The site on this target, a MerR-family transcriptional regulator from Microbispora, posed a problem of mixed charge. It was a helical surface on which arginines alternated with acidic residues, interrupted by a few nonpolar patches. An antibody Fv had to cover those patches while leaving the neighboring charges paired or solvated. All structures and outcomes here were computed predictions, untested by experiment.

Target sequence: MRIGELARRVGVSTRALRYYEQRGLIRSRRSANGYREYDESDVRIVTEIRELMSVGFTLEDARPFVDCLRSGHPSGGSCPESVAVYRRKLAEIDREIRDLLARRSEVAAQFADACPGCLLRRGES

Starting Fv: VH: QVHLQQSGAELMKPGASVKISCKATGYTNIRTFSEWVKQRPGHGLEWLGEIAVEWEGGHYNEKFKGKATFTTDTSSNTAYMQLSSLTSEDSAVYYCSRLDTRENYIYWGQGTSVTVSS VL: DIVMTQATPSIPVTPGESVSISCRSNKSLQDGGNFIKLYWFLQRPGQSPRLLIFRAYRRASGVPDRFSGSGSGTAFTLRISRVEAADVGIYFCLQGTRDQSTFGAGTKLELK

Co-folded model of the target and the binder:
Amino acid sequence: MRIGELARRVGVSTRALRYYEQRGLIRSRRSANGYREYDESDVRIVTEIRELMSVGFTLEDARPFVDCLRSGHPSGGSCPESVAVYRRKLAEIDREIRDLLARRSEVAAQFADACPGCLLRRGES
Amino acid sequence: QVHLQQSGAELMKPGASVKISCKATGYTNIRTFSEWVKQRPGHGLEWLGEIAVEWEGGHYNEKFKGKATFTTDTSSNTAYMQLSSLTSEDSAVYYCSRLDTRENYIYWGQGTSVTVSS
Amino acid sequence: DIVMTQATPSIPVTPGESVSISCRSNKSLQDGGNFIKLYWFLQRPGQSPRLLIFRAYRRASGVPDRFSGSGSGTAFTLRISRVEAADVGIYFCLQGTRDQSTFGAGTKLELK
Repeated sequence: MRIGELARRVGVSTRALRYYEQRGLIRSRRSANGYREYDESDVRIVTEIRELMSVGFTLEDARPFVDCLRSGHPSGGSCPESVAVYRRKLAEIDREIRDLLARRSEVAAQFADACPGCLLRRGES
Repeated sequence: QVHLQQSGAELMKPGASVKISCKATGYTNIRTFSEWVKQRPGHGLEWLGEIAVEWEGGHYNEKFKGKATFTTDTSSNTAYMQLSSLTSEDSAVYYCSRLDTRENYIYWGQGTSVTVSS
Repeated sequence: DIVMTQATPSIPVTPGESVSISCRSNKSLQDGGNFIKLYWFLQRPGQSPRLLIFRAYRRASGVPDRFSGSGSGTAFTLRISRVEAADVGIYFCLQGTRDQSTFGAGTKLELK
């Protein structure tokens, strides 16, 4: 299939697909007429990239997943390198949660100083 | 109240590996990080890195990549640090620490002395 | 990499005096956020470090109000008013607002 059909099937722009190719994440072949051609394995790779990026992975984070799919695995997330990316991303998210919880505790402390009786009415421990 | 209990002192030979444990009790939030710190006489304190306890996601000081490896056991709320290919430079007291975000307080383990002798 | 410098390795004091301990970074710690992770710790001989100050200026639970922290950017100060014999030990700053946490080398507080 040509780049326009690939873009429609996976819901990304042709500009995004050219950028993925520039980064070595997908590879086109040339038809007899000189057009770039893609196949069903490219649909799967681009779908994997899109799904990862939708939840906050970077394009470079997706590389181990692409490599895993090219090795013949049914899921890009099953290889050790992909598992390591998941673990790092979850730890990054938990660090953000830690920072928000620390800030929440600071606000609660300032509130308790400003209104000592306000927190006691809730009965929370 | 949070308490961090580290494993006991270790006397090691060069080239060996050692694994230090740090068990947390009184901590109800599993979304926490265990930090690791090295202290040698005359060298102050060095941050070795941290690990997300639930996901086992490590973040290492570049100086100690390959030397220190962090793991966790979420069911026992225990963090581990392994030191590999020990040399006399690894002789130190090693601490674990954790931030309790409920009060923004940092708890420390009692320290684990590692001595590497030839 | 952020380098934390405590230029004074030791400060002799008499009980009742006030003292200031400095910590400087080679880069601003206010990059990328307004929640600065700068900490001060006291370590007594043979003991684990104890948290005194977080966020550069907030006293940790159970820390007397004669301890105070200040500073921003690249320069931070721990102030101890009315020093007591129990305040003897080594004081460390720690930054955690960048990719890797780093300690200052420490400042030892000693009684004359």

Binder residues are marked HC (heavy chain) or LC (light chain), and numbering runs sequentially along each chain. In the starting model, the heavy chain covered the target from R87 to S105, with HC E35 and HC E50 pairing with target R98. The light chain reached from target D99 to E106. Each candidate was compared with the parent, the best design up to that point.

## Candidate 1: HC F33P, HC L99M, LC R58K

This triple mutant was predicted to bind less avidly than the parent, which was kept. HC F33, in CDR-H1, had lain against target D94, R95 and R98, HC L99 had touched R98, and LC R58 had formed a salt bridge with E106. No reliable pose emerged. Losing the aromatic ring was a plausible cost, but the swaps could not be separated.

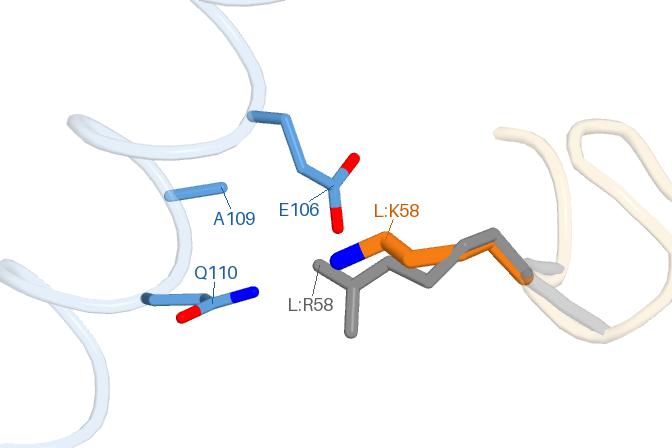
LC R58K overlaid on the parent's pose near target E106, A109 and Q110, with the old side chain gray, the new one orange and target residues blue. Each close-up shows one of several predicted models, with close polar atoms joined by dashes; the description keeps to bonds found in a majority of the models.

## Candidate 2: HC G57H

With HC G57H, predicted binding improved, and this candidate became the parent. The CDR-H2 glycine had only grazed target R87 and A91, whereas histidine packed against both and against R88. A side chain here probably filled unused space over the alanine and the arginine stems.

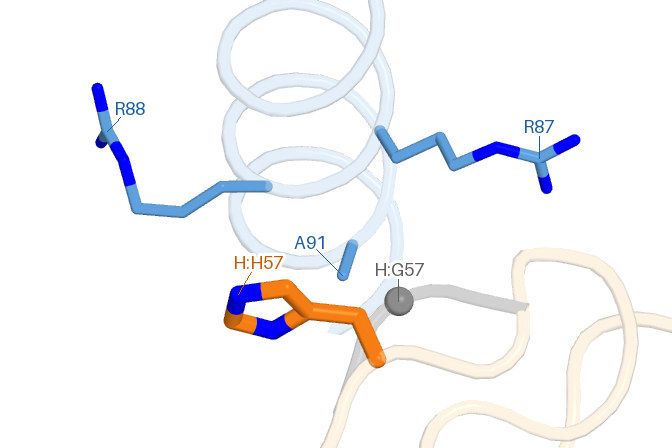
HC G57H beside target R87, R88 and A91.

## Candidate 3: HC F33G, HC E54F, LC F35L

The computed effect of these swaps on binding was strongly detrimental, and they were dropped. HC E54F removed a carboxylate close to target D94, which might have eased repulsion. However, HC F33 lost its whole side chain, and LC F35 lost the ring that had rested on target R103 and E106. With the pose uncertain, any individual benefit was hidden.

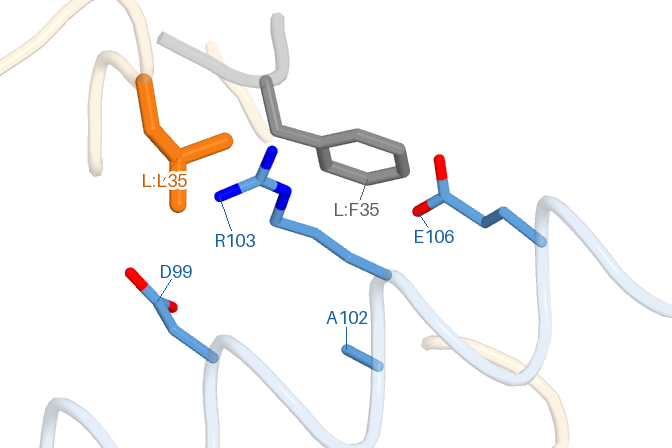
LC F35L with target D99, A102, R103 and E106.

## Candidate 4: HC A52P

HC A52P sent predicted binding far below that of the parent, which stayed. The CDR-H2 alanine had sat against target A91, and the proline variant could not be placed with confidence. Proline restricts the backbone and lacks an amide hydrogen, so it may have distorted the loop carrying HC W55 and H57.

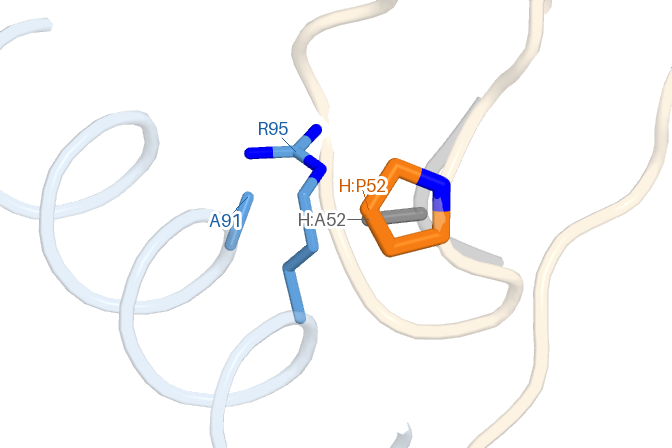
HC A52P overlaid on the parent's pose near target A91 and R95.

## Candidate 5: HC R31K, LC R55K

Once the binder carried these swaps, its expected affinity fell steeply, so neither was kept. HC R31 had packed against target D94, while LC R55, in CDR-L2, had both packed and formed a salt bridge with E106. No dependable pose remained. Lysine preserved the charge but not arginine's reach or flat, hydrogen-bonding guanidinium, which may have mattered at either position.

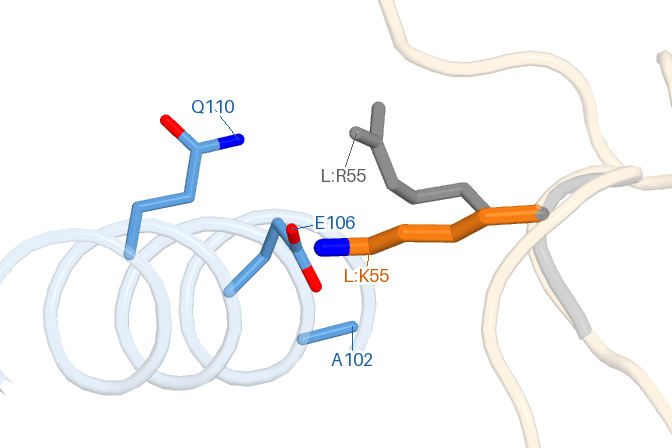
LC R55K overlaid on the parent's pose near target A102, E106 and Q110.

## Candidate 6: HC F33D, LC N34Y

This variant was modelled to bind far worse and was discarded. LC N34 had only brushed target R103, so suspicion fell mainly on HC F33D, though it was not isolated. Aspartate might have paired with target R95 or R98, but it gave up the ring and put negative charge near D94. The resulting pose was too uncertain to interpret.

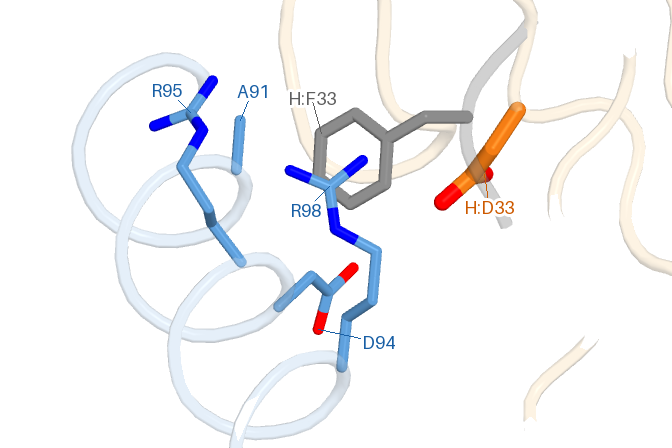
HC F33D overlaid on the parent's pose near target A91, D94, R95 and R98.

## Candidate 7: HC H57V, LC R98K

The double mutant was expected to bind more avidly and became the parent. Valine covered target R87, R88 and A91 as histidine had, while LC position 98 made no lasting contact with either side chain. HC W55 gained packing on target A91, LC Y57 gained a hydrogen bond to E106, and CDR-H3 rearranged its hydrogen bonds around A102 and S105. A compact nonpolar group may have suited this patch, although the LC swap could have contributed indirectly.

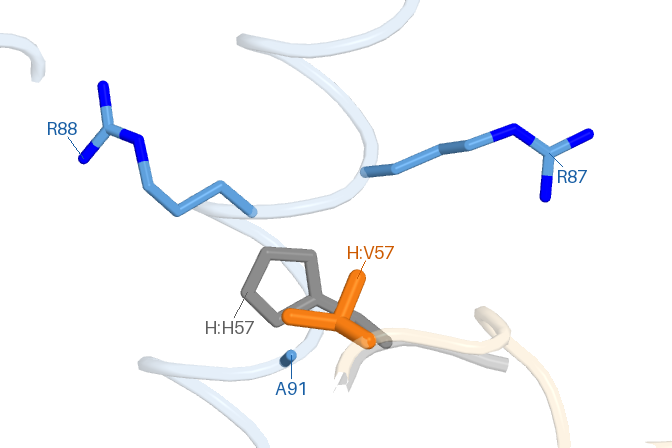
HC H57V beside target R87, R88 and A91.

## Candidate 8: HC A52M

With HC A52M, predicted binding deteriorated, and alanine was retained. Methionine reached beyond target A91 to D94, but HC W55 lost its packing on A91 and its backbone hydrogen bond to R87. Together with the proline result, this suggested a tight position where anything bulkier than alanine disturbed the loop.

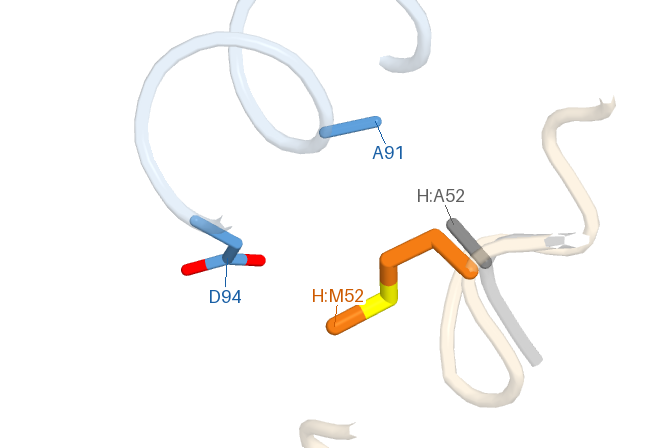
HC A52M beside target A91 and D94.

## Candidate 9: LC G33Y

The modelled effect of LC G33Y on binding was neutral, leaving the parent in place. Tyrosine in CDR-L1 packed against target R103, which glycine had hardly reached. Meanwhile, LC Y57 lost its hydrogen bond to E106, LC R58 left A109, and CDR-H3 contacts shifted. The gains and losses may have cancelled.

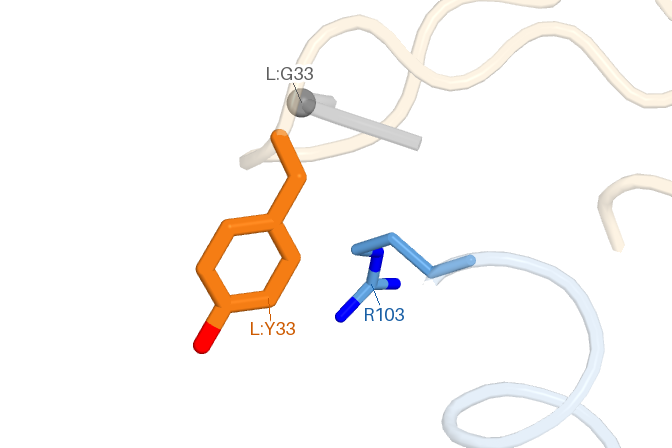
LC G33Y beside target R103.

## Candidate 10: HC R31N, HC W55V

These swaps took predicted binding down and were not carried forward. Asparagine added a hydrogen bond to target D94 and packing on I97. Valine still touched L90 and A91 but could not supply tryptophan's hydrogen bond to D94, and the LC Y57 bond to E106 also disappeared. Losing the indole, which combines a broad nonpolar face with a donor, was a likely but unproven cause.

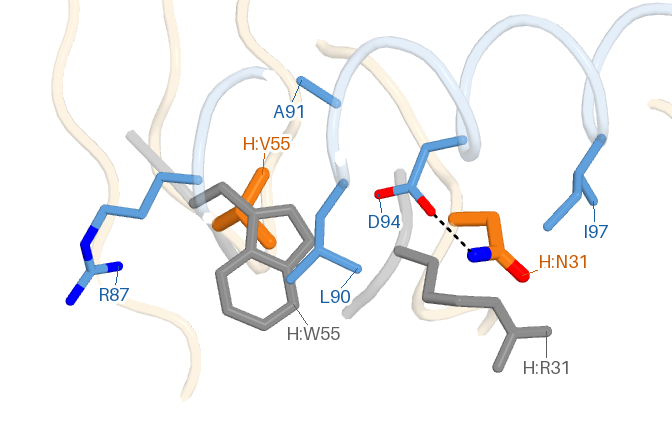
HC W55V and HC R31N with target R87, L90, A91, D94 and I97.

## Candidate 11: LC N34Q

When the binder carried LC N34Q, its predicted affinity held steady, and the parent stood. Neither amide made a persistent target contact, so the extra methylene apparently had nothing to act on.

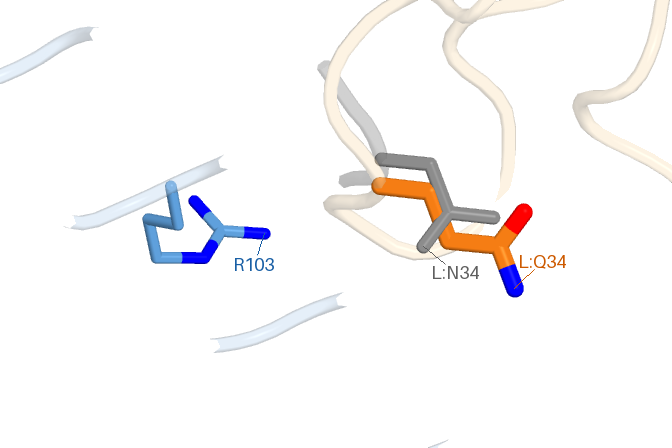
LC N34Q near target R103.

## Candidate 12: HC F33N, HC E50R, HC T101R

This variant was predicted to bind much worse and was set aside. All the original residues had met target R98: HC F33 and T101 through packing, and HC E50 through a salt bridge. The swaps removed a ring and a countercharge while bringing arginines toward an arginine. Repulsion was a reasonable inference, though no trustworthy pose was available to show it.

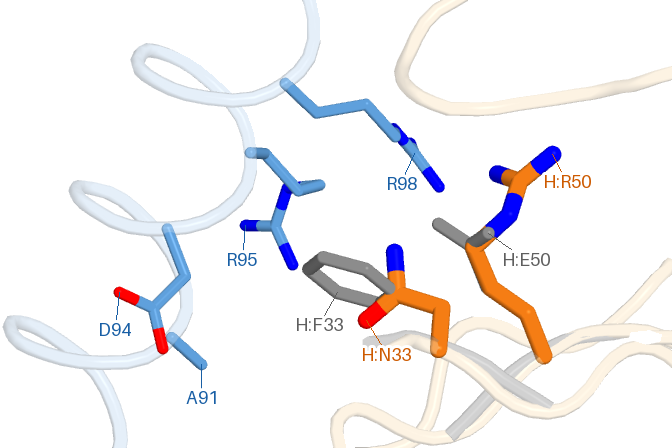
HC F33N and HC E50R overlaid on the parent's pose near target A91, D94, R95 and R98.

## Candidate 13: HC F33Y, HC V57P

The double mutant was expected to bind far less avidly, so the parent remained. Its pose was unreliable. Tyrosine kept the ring that had faced target D94, R95 and R98, but its hydroxyl may not have fitted. Alternatively, proline may have bent CDR-H2 away from R87, R88 and A91.

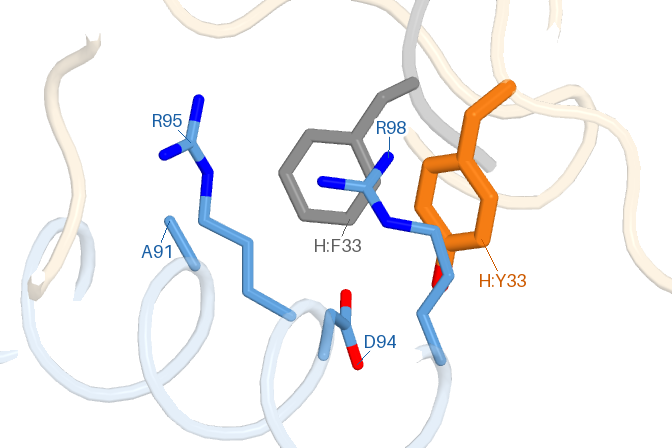
HC F33Y with target A91, D94, R95 and R98.

## Candidate 14: HC R31P, LC G33Y, LC F35P

With these swaps, computed binding improved, and all passed into the new parent. HC P31 kept packing on target D94 and added I97. LC Y33 lay against R103, and LC P35 extended its position's contacts from A102 and R103 to E106. HC E103 now met A102 and LC N34 met D99, while HC L99 and T101 left R98.

Since LC G33Y alone had been neutral, the gain probably involved one or both prolines, perhaps together with the tyrosine. Their rings may have offered compact packing while stiffening the loops.

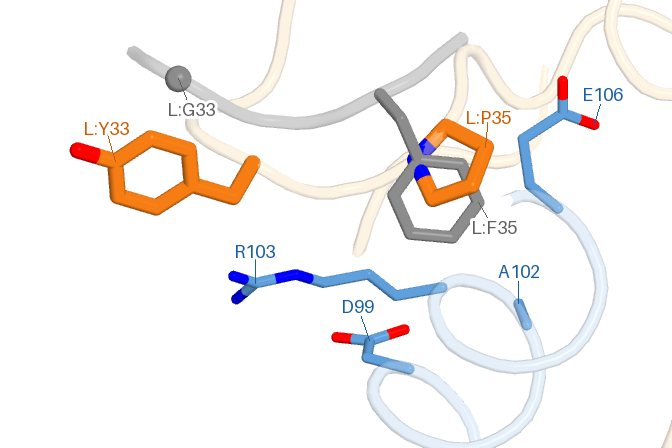
LC F35P and LC G33Y with target D99, A102, R103 and E106.

## Candidate 15: LC Y57V

The predicted effect of LC Y57V on binding was neutral, and tyrosine stayed. Valine gave up the hydrogen bond to target E106, and LC R55 lost its bond to the A102 backbone. With LC R55 and R58 available to pair with E106, the tyrosine's bond may have been redundant.

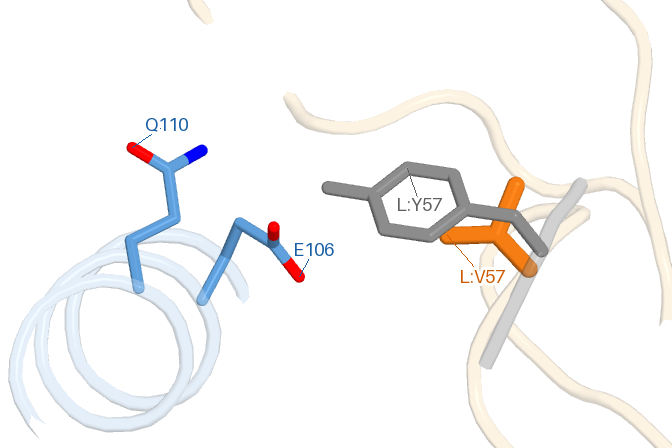
LC Y57V near target E106 and Q110.

## Candidate 16: LC Y33M

LC Y33M left expected binding flat and was not adopted. Methionine scarcely reached target R103, where tyrosine had packed. As with the earlier glycine comparison, this contact seemed to add little.

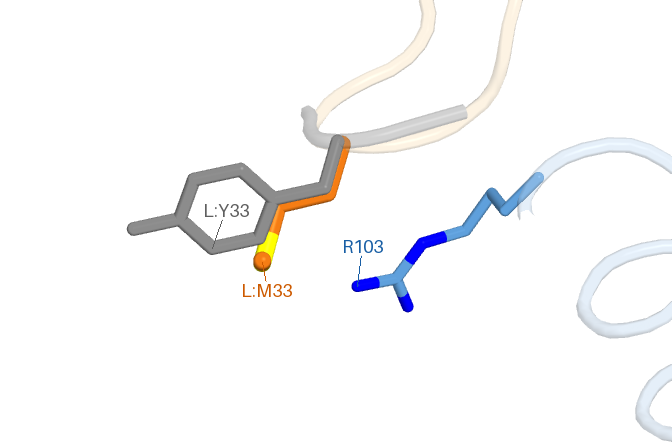
LC Y33M near target R103.

## The best design and what the target favored

Candidate 14 was the best overall, with a confidently modelled interface and predicted binding far better than the start. It carried HC R31P and G57V, and LC G33Y, F35P and R98K.

Final Fv: VH: QVHLQQSGAELMKPGASVKISCKATGYTNIPTFSEWVKQRPGHGLEWLGEIAVEWEVGHYNEKFKGKATFTTDTSSNTAYMQLSSLTSEDSAVYYCSRLDTRENYIYWGQGTSVTVSS VL: DIVMTQATPSIPVTPGESVSISCRSNKSLQDGYNPIKLYWFLQRPGQSPRLLIFRAYRRASGVPDRFSGSGSGTAFTLRISRVEAADVGIYFCLQGTKDQSTFGAGTKLELK

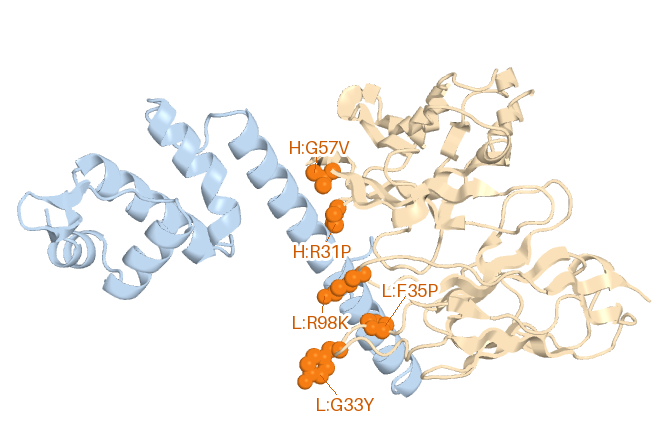
The final complex, with the target pale blue, the binder pale orange and side chains that differ from the start as orange spheres.

The predictions favored close packing over target R87 to A91, with a small alanine at HC 52 and a modest side chain such as valine at HC 57. HC W55 covered target L90 and A91 while hydrogen bonding to D94. Phenylalanine at HC 33 faced D94, R95 and R98, and every candidate replacing it fared worse, though always alongside other swaps.

The favored design also matched charges locally: HC E50 with target R98, LC K37 with D99, LC R55 with E106, and LC R58 with E106 and D113. Prolines at HC 31 and LC 35 fitted as part of a combination, while LC 33, 34 and 57 tolerated the single swaps tried.

The clearest things to avoid were proline or a long side chain at HC 52. Combined swaps also cautioned against losing HC F33 or W55, placing positive charge near target R98, and treating lysine as equivalent to the arginines facing E106.